# Designing a nanobody against a heavy metal-associated domain-containing protein

The target is a heavy metal-associated domain-containing protein from *Xanthocytophaga flavus*.

Target sequence: MYIRSVLLVAVLSTVVAKGQQLNLMEIGIDGLTCSLCSRSVEMSLRKLDFVQTVYMDLEKTQGRIYFKPELDPQPDKIAQAVKNAGYSVRFLTAVFRLTAGSSKGKCFSIGKNTFQILPFRPDLTWSARHAAKENRSVVQANPVGLDEQAFRFIGKQYLTKTEYTRYRKTILEPTPDSCKGSSVYKITPIDPQ

Starting nanobody, numbered sequentially: EVQLVESGGGLVQPGGSLRLSCTTSTSISSLLAVGWYRQAPGKQRELVASIYSDGSTNYADSMKGRFTISRDNARNTVFLEMNNLTTEDTAVYYCNAYYSGEYYRIYRYWGQGTQVTVSS

In silico complex, binder last:
Amino acid sequence: MYIRSVLLVAVLSTVVAKGQQLNLMEIGIDGLTCSLCSRSVEMSLRKLDFVQTVYMDLEKTQGRIYFKPELDPQPDKIAQAVKNAGYSVRFLTAVFRLTAGSSKGKCFSIGKNTFQILPFRPDLTWSARHAAKENRSVVQANPVGLDEQAFRFIGKQYLTKTEYTRYRKTILEPTPDSCKGSSVYKITPIDPQ
Amino acid sequence: EVQLVESGGGLVQPGGSLRLSCTTSTSISSLLAVGWYRQAPGKQRELVASIYSDGSTNYADSMKGRFTISRDNARNTVFLEMNNLTTEDTAVYYCNAYYSGEYYRIYRYWGQGTQVTVSS
Repeated sequence: MYIRSVLLVAVLSTVVAKGQQLNLMEIGIDGLTCSLCSRSVEMSLRKLDFVQTVYMDLEKTQGRIYFKPELDPQPDKIAQAVKNAGYSVRFLTAVFRLTAGSSKGKCFSIGKNTFQILPFRPDLTWSARHAAKENRSVVQANPVGLDEQAFRFIGKQYLTKTEYTRYRKTILEPTPDSCKGSSVYKITPIDPQ
Repeated sequence: EVQLVESGGGLVQPGGSLRLSCTTSTSISSLLAVGWYRQAPGKQRELVASIYSDGSTNYADSMKGRFTISRDNARNTVFLEMNNLTTEDTAVYYCNAYYSGEYYRIYRYWGQGTQVTVSS
């Protein structure tokens, strides 16, 4: 009897072992008013070598982006692709799978990317986003899984001009030594309300 | 589960002062932020002041110089000192707290509110 229980535990242990992962991103786009506009942005995003699939939502004026395995997504290139198509980025968010016990680190890494978690500031996040009609994003995190969390990218290329002004001081602070890497992207957890 | 209990509201004349208290059911030092919001009739709930885990504070521009947020970690209490009150400060004042759980999940908690009425 206990031998069967030991085998079941061993199988479950090997199935659960997994590392941190970036599952998807969502990008909000200003000026997305027609299906041709939406297609233009979709095509620009699909040209990025790390992009697997793009789903555009014209009603929400946003896109959902899935990535090729083993390639490191580049958030700055996603924002640039929208800009190159002639539109402005309203927001960029990501859903990560995180390892158990992740709750206190200043950053985490996936591949060559380091994601630096900025101090939480509730007055700069969801109040403004809910007023802008994107509050129905899948990254609103009734968690897609038990070990998943949504974050918003913070930087000039991901924010409206008003938001950038409010975050500017935090954006310009030096990256902690423990978070330095070849590509550092600043993020904040999404406020569920 | 974080529970928040506000006290210290009431009726005050213009130019008067009040001190609001918010007692938390958990250690304040373990929270991302504790703050005060207010909602006047017919208006949206707005930030008044916040104190963050590192002790830094943030005030809405209209409250600077009149309101002071502070904390007493030993008593799990956050205070809002309100001075030079005007009728425009009449509102329900809510304590608010943010907690970071596993996977950086953000949990948001509200108190039941305390009424502040500034009337001549």

Every structure and binding outcome here is a computed prediction, with nothing measured.

## CDR2 and CDR3 around target F120 to P122

The binder's S56, in CDR2, grazes target R121, while I106, in CDR3, rests against target F120 and P189. Is S56D+I106V harmful or helpful to the complex?

Helpful, by prediction, so this candidate becomes the template for further substitutions. D56 forms a salt bridge with R121, and the smaller V106 keeps both hydrophobic partners. The charge pair is a plausible reason, though either substitution could contribute.

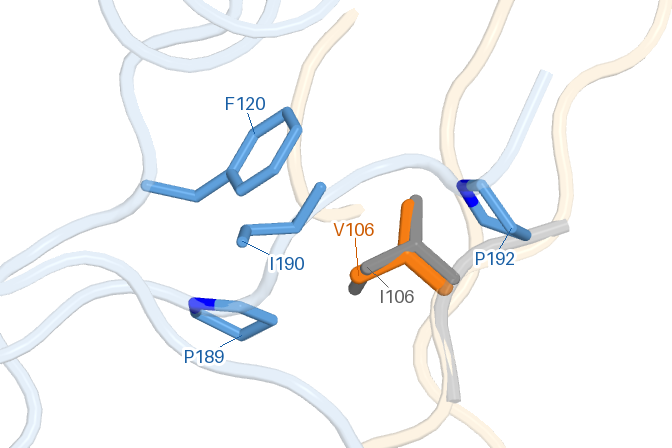
I106V beside target F120 and P189, with the old side chain gray, the new one orange and target residues blue. In every panel, a dashed line is a polar contact in that particular model; some don't hold up in repeat predictions, and the text doesn't count them.

Binder D54 also pairs with target R121, and Y98 in CDR3 lies against target F120 and P122. Is D54M+Y98I predicted to bind more strongly than the template, or more weakly?

Far more weakly. The nanobody docks differently, with M54 against target T53, Y55 and Y66, and I98 against target V95 and E148. Losing both a charge pair and an aromatic ring may undermine the original pose.

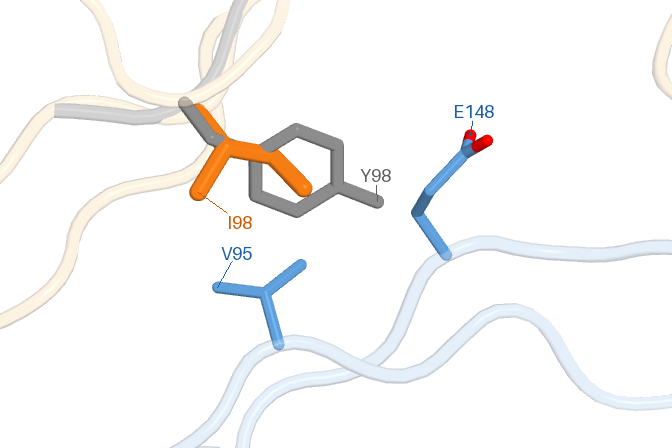
Y98I near target V95 and E148, with the template superimposed.

In CDR2, Y52 touches target R121 and P122, while Y59 has no steady partner. What is the expected outcome of Y52T+Y59W?

Probably improved binding, and both substitutions carry forward. T52 keeps the P122 contact, and W59 makes no lasting one. Binder A33 now reaches P122, while framework Y37 and R45 meet target W126. Perhaps a smaller residue at 52 lets the surfaces settle closer.

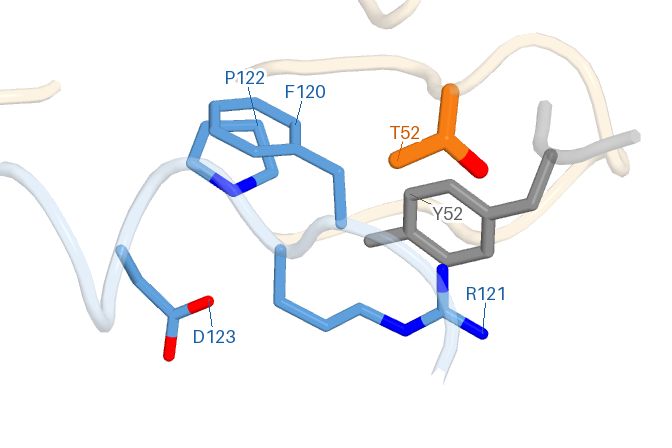
Y52T beside target R121 and P122.

## Binder Y103 and the target's F120 patch

Binder Y103, in CDR3, covers target T99, A100, S103 and Q149, and D54 still pairs with target R121. Is D54S+Y103V harmful or helpful?

Neither, the prediction suggests, and the template stays. S54 gives up the salt bridge, while V103 touches target L98, T99, A100 and Q149. Both bridge and ring seem dispensable, although new contacts, such as binder L47 against target D123, may compensate.

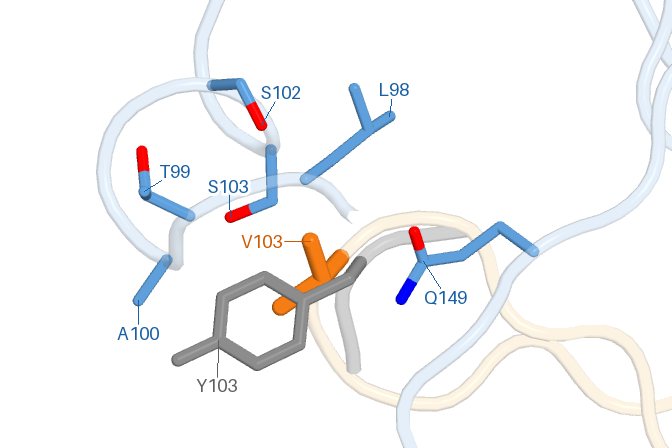
Y103V among target L98, T99, A100 and Q149.

L32 in CDR1 shares target F120 with binder V106, which also meets target P189, I190 and D191. Does L32I+V106I harm or help the complex?

It does great harm in the model. Both isoleucines keep those partners, but binder S50 and T52 lose target P122, and binder R45 loses target W126. Altered shapes around F120 may disturb the neighboring fit, though the contacts hardly explain so large a drop.

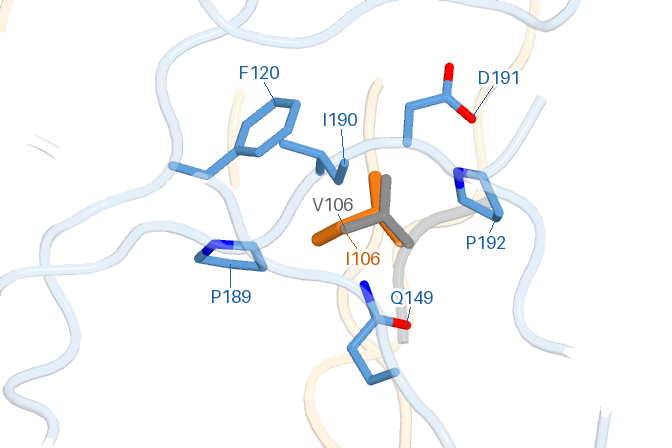
V106I beside target F120, P189, I190 and D191.

Binder T52 touches target P122, and Y103 sits on the target patch around A100. Should T52Q+Y103D be a stronger binder or a weaker one?

Neither; predicted binding is about equal, so the template stands. Q52 keeps P122 and hydrogen-bonds to target R121, but binder D54 loses its salt bridge, and D103 only brushes target L98 and Q149. Gains and losses may cancel.

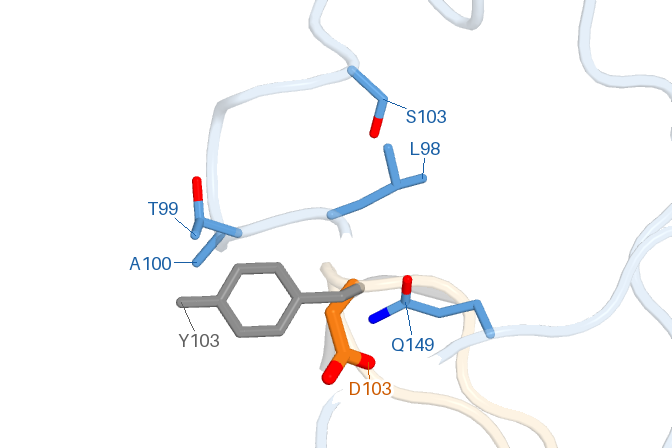
Y103D near target L98, A100 and Q149.

A33 in CDR1 nestles against target F120 and P122, while binder Y103 occupies its patch around target A100. What should we expect from A33E+Y103M?

Probably much diminished binding. M103 keeps most of the tyrosine's partners, but E33 loses F120, and CDR2 contacts with target R121 and P122 thin out. Since other candidates tolerate valine and aspartate at 103, the likelier culprit is a larger, charged residue at 33 facing nonpolar surface.

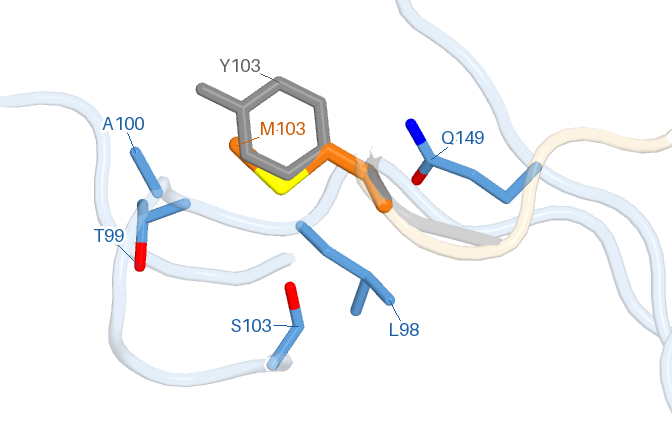
Y103M beside target T99, A100 and Q149.

## CDR2 beside target D123

Binder N58 hydrogen-bonds to target D123 and touches target R166, while D54 bridges to target R121. Is D54S+N58A harmful or helpful?

Helpful, the model suggests, and this becomes the template. S54 has no steady partner, but A58 fits against target P122 and D123. Binder L47 also reaches D123, and binder T57's backbone hydrogen-bonds to R121. Alanine may allow a closer approach that outweighs the lost polar contacts, although N58A is never tested alone.

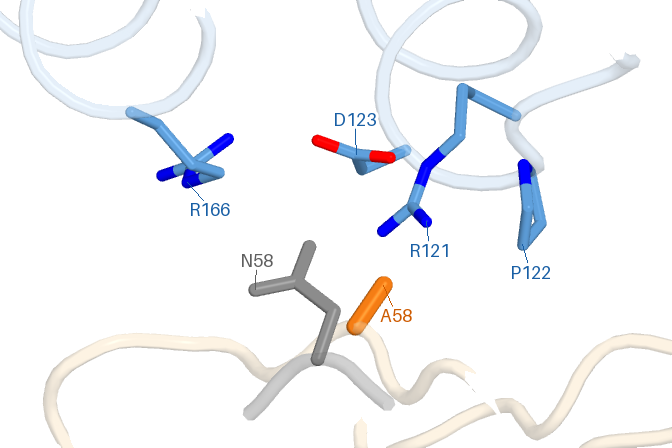
N58A among target R121, P122, D123 and R166.

## The CDR3 arginines

Binder R105 hydrogen-bonds to the target backbone at G145, L146 and E148, and R108 forms a salt bridge with target D191. Is R105L+R108N harmful or helpful to the complex?

Harmful, as computed. L105 touches only target Q149, and N108 holds D191 through a hydrogen bond. Leucine's side chain cannot donate hydrogen bonds and asparagine has no charge, so either loss could matter.

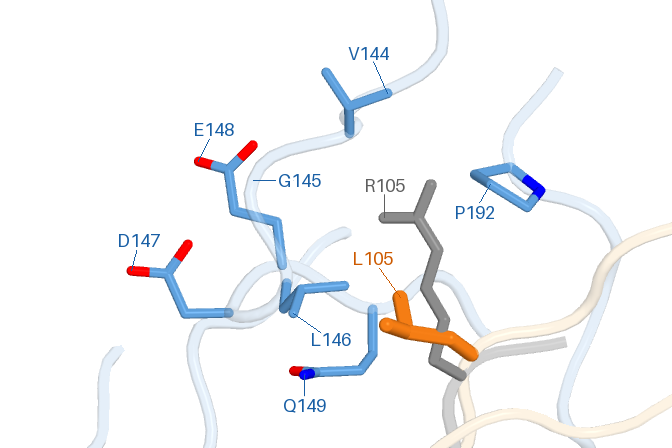
R105L beside target G145, L146, E148 and Q149.

R105I+R108W replaces the same arginines, which grip that backbone loop and D191. Is this a stronger predicted binder or a weaker one?

A far weaker one, with no reliable placement on the target. There are no contacts to interpret, but hydrophobic replacements presumably suit these polar partners poorly.

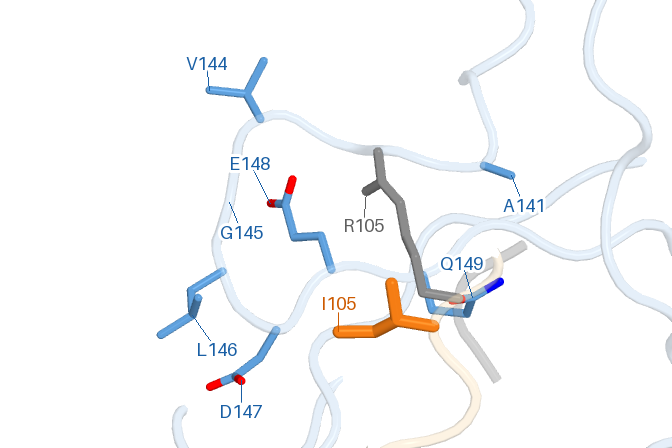
R105I with target G145, L146 and E148.

## Around target F120, P122 and D191

S50 in CDR2 touches target P122, and binder Y98 spans target F120, P122, T125 and D191. What is the expected outcome of S50Y+Y98D?

Probably a large loss of binding. The pose shifts: Y50 gains a hydrogen bond to target D123, but D98 retains only F120, and binder D56 and T57 lose their bonds to target R121. Crowding at 50, or an acid replacing the broad ring at 98, could be responsible.

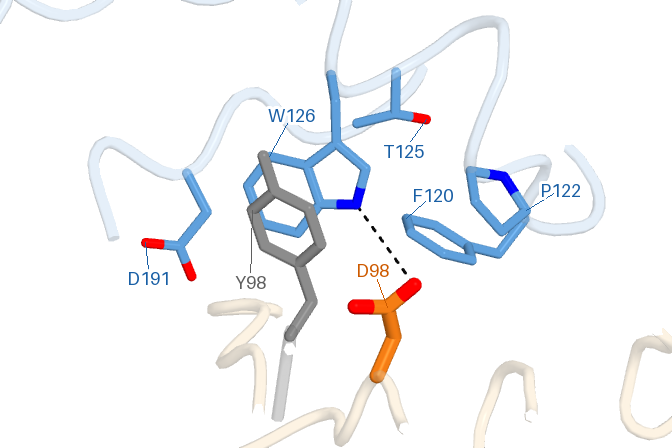
Y98D among target F120, P122, T125 and D191.

Binder L32 leans on target F120, and S50 on target P122. Is L32W+S50K harmful or helpful?

Very harmful, apparently, and the model finds no convincing arrangement. Bulky tryptophan or long, charged lysine may not fit against these nonpolar rings.

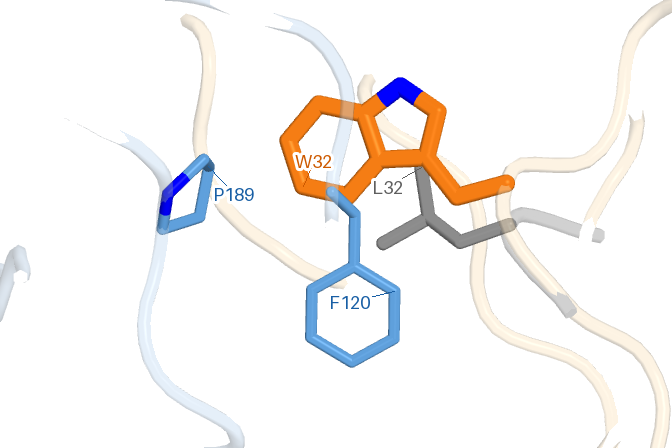
L32W with target F120 and P189.

Binder V106 sits by target F120 and P189, while S50 adjoins target P122. Does S50K+V106N harm or help the complex?

It is predicted to harm it severely, again leaving the docking uncertain. Lysine at 50 is the shared suspect, but polar asparagine in a largely hydrophobic site could also be costly.

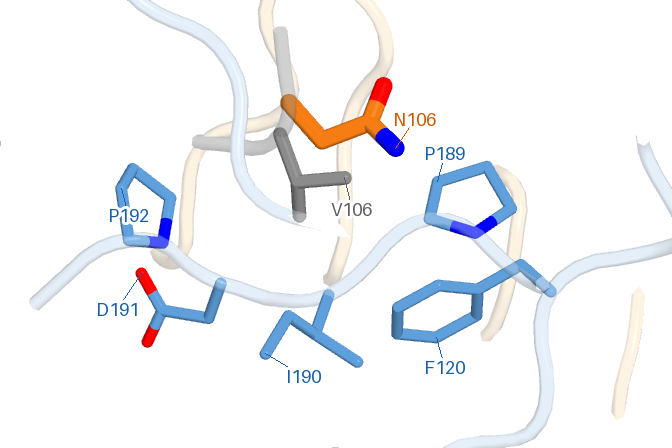
V106N overlaid on the template's pose, near target F120, P189 and I190.

Binder L32 contacts target F120, and R108 pairs with target D191. Would L32T+R108L bind more strongly or more weakly?

Far more weakly, by prediction. In a shifted pose, L108 meets target F120, P122 and D191, T32 has no steady partner, and binder A33 loses F120 and P122. Weakened CDR1 packing, the lost charge pair or both may explain it.

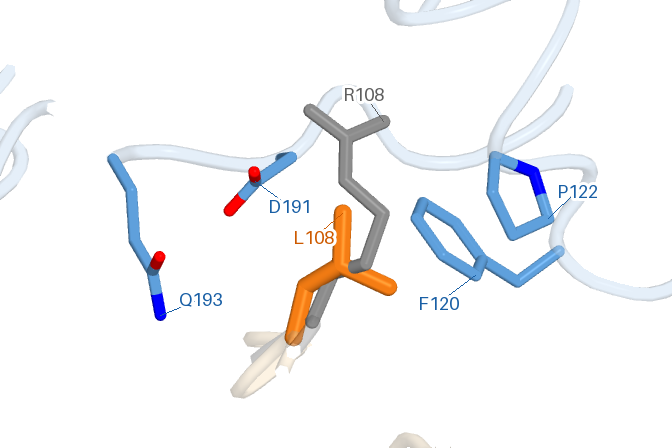
R108L near target F120, P122 and D191, with the template superimposed.

Binder T57 bonds through its backbone to target R121, and R108 still pairs with target D191. What do we expect of T57D+R108P?

Probably unchanged binding, so the template remains. D57 loses its hold on the target, and P108 simply rests against D191. That salt bridge therefore seems optional, pointing to positions 105 and 32 in the earlier losses involving 108.

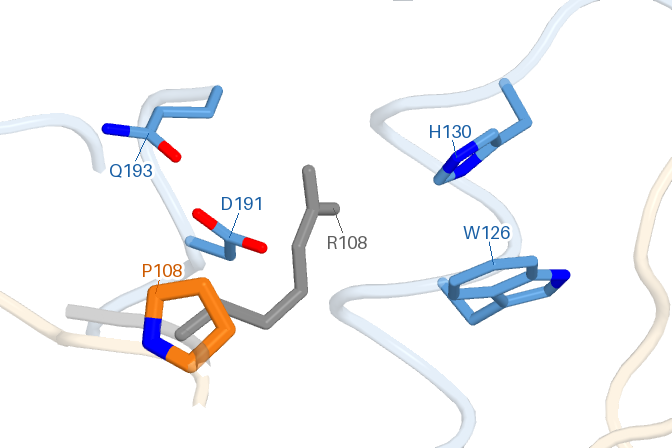
R108P near target W126, D191 and Q193.

## The whole interface

The best design carries Y52T+D54S+S56D+N58A+Y59W+I106V. It has a confidently modelled interface and is predicted to bind far better than the start.

Final sequence: EVQLVESGGGLVQPGGSLRLSCTTSTSISSLLAVGWYRQAPGKQRELVASITSSGDTAWADSMKGRFTISRDNARNTVFLEMNNLTTEDTAVYYCNAYYSGEYYRVYRYWGQGTQVTVSS

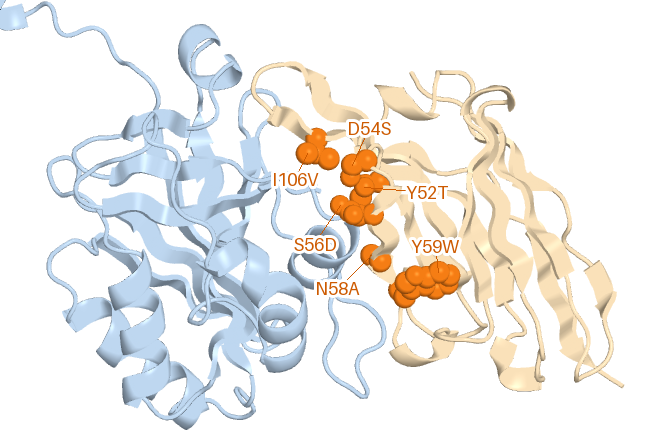
The final complex, with the target pale blue, the binder pale orange and substituted side chains as orange spheres.

The predictions favor covering target F120 and P122 with closely fitted nonpolar and aromatic side chains: binder L32, A33, Y98 and V106. In CDR2 they favor small residues at 50, 52 and 58, and an aspartate at 56 facing target R121. Binder R105 supplies hydrogen bonds to the target backbone. Binder Y104 does too, and framework Y37, R45 and W110 surround target W126, though these four are never varied.

Binder positions 54, 57, 103 and 108 appear more forgiving. Because substitutions come in pairs, individual blame remains an inference, but the predictions argue against reshaping L32, adding bulk or charge at 33 or 50, removing the ring at 98, making 105 hydrophobic or making 106 polar.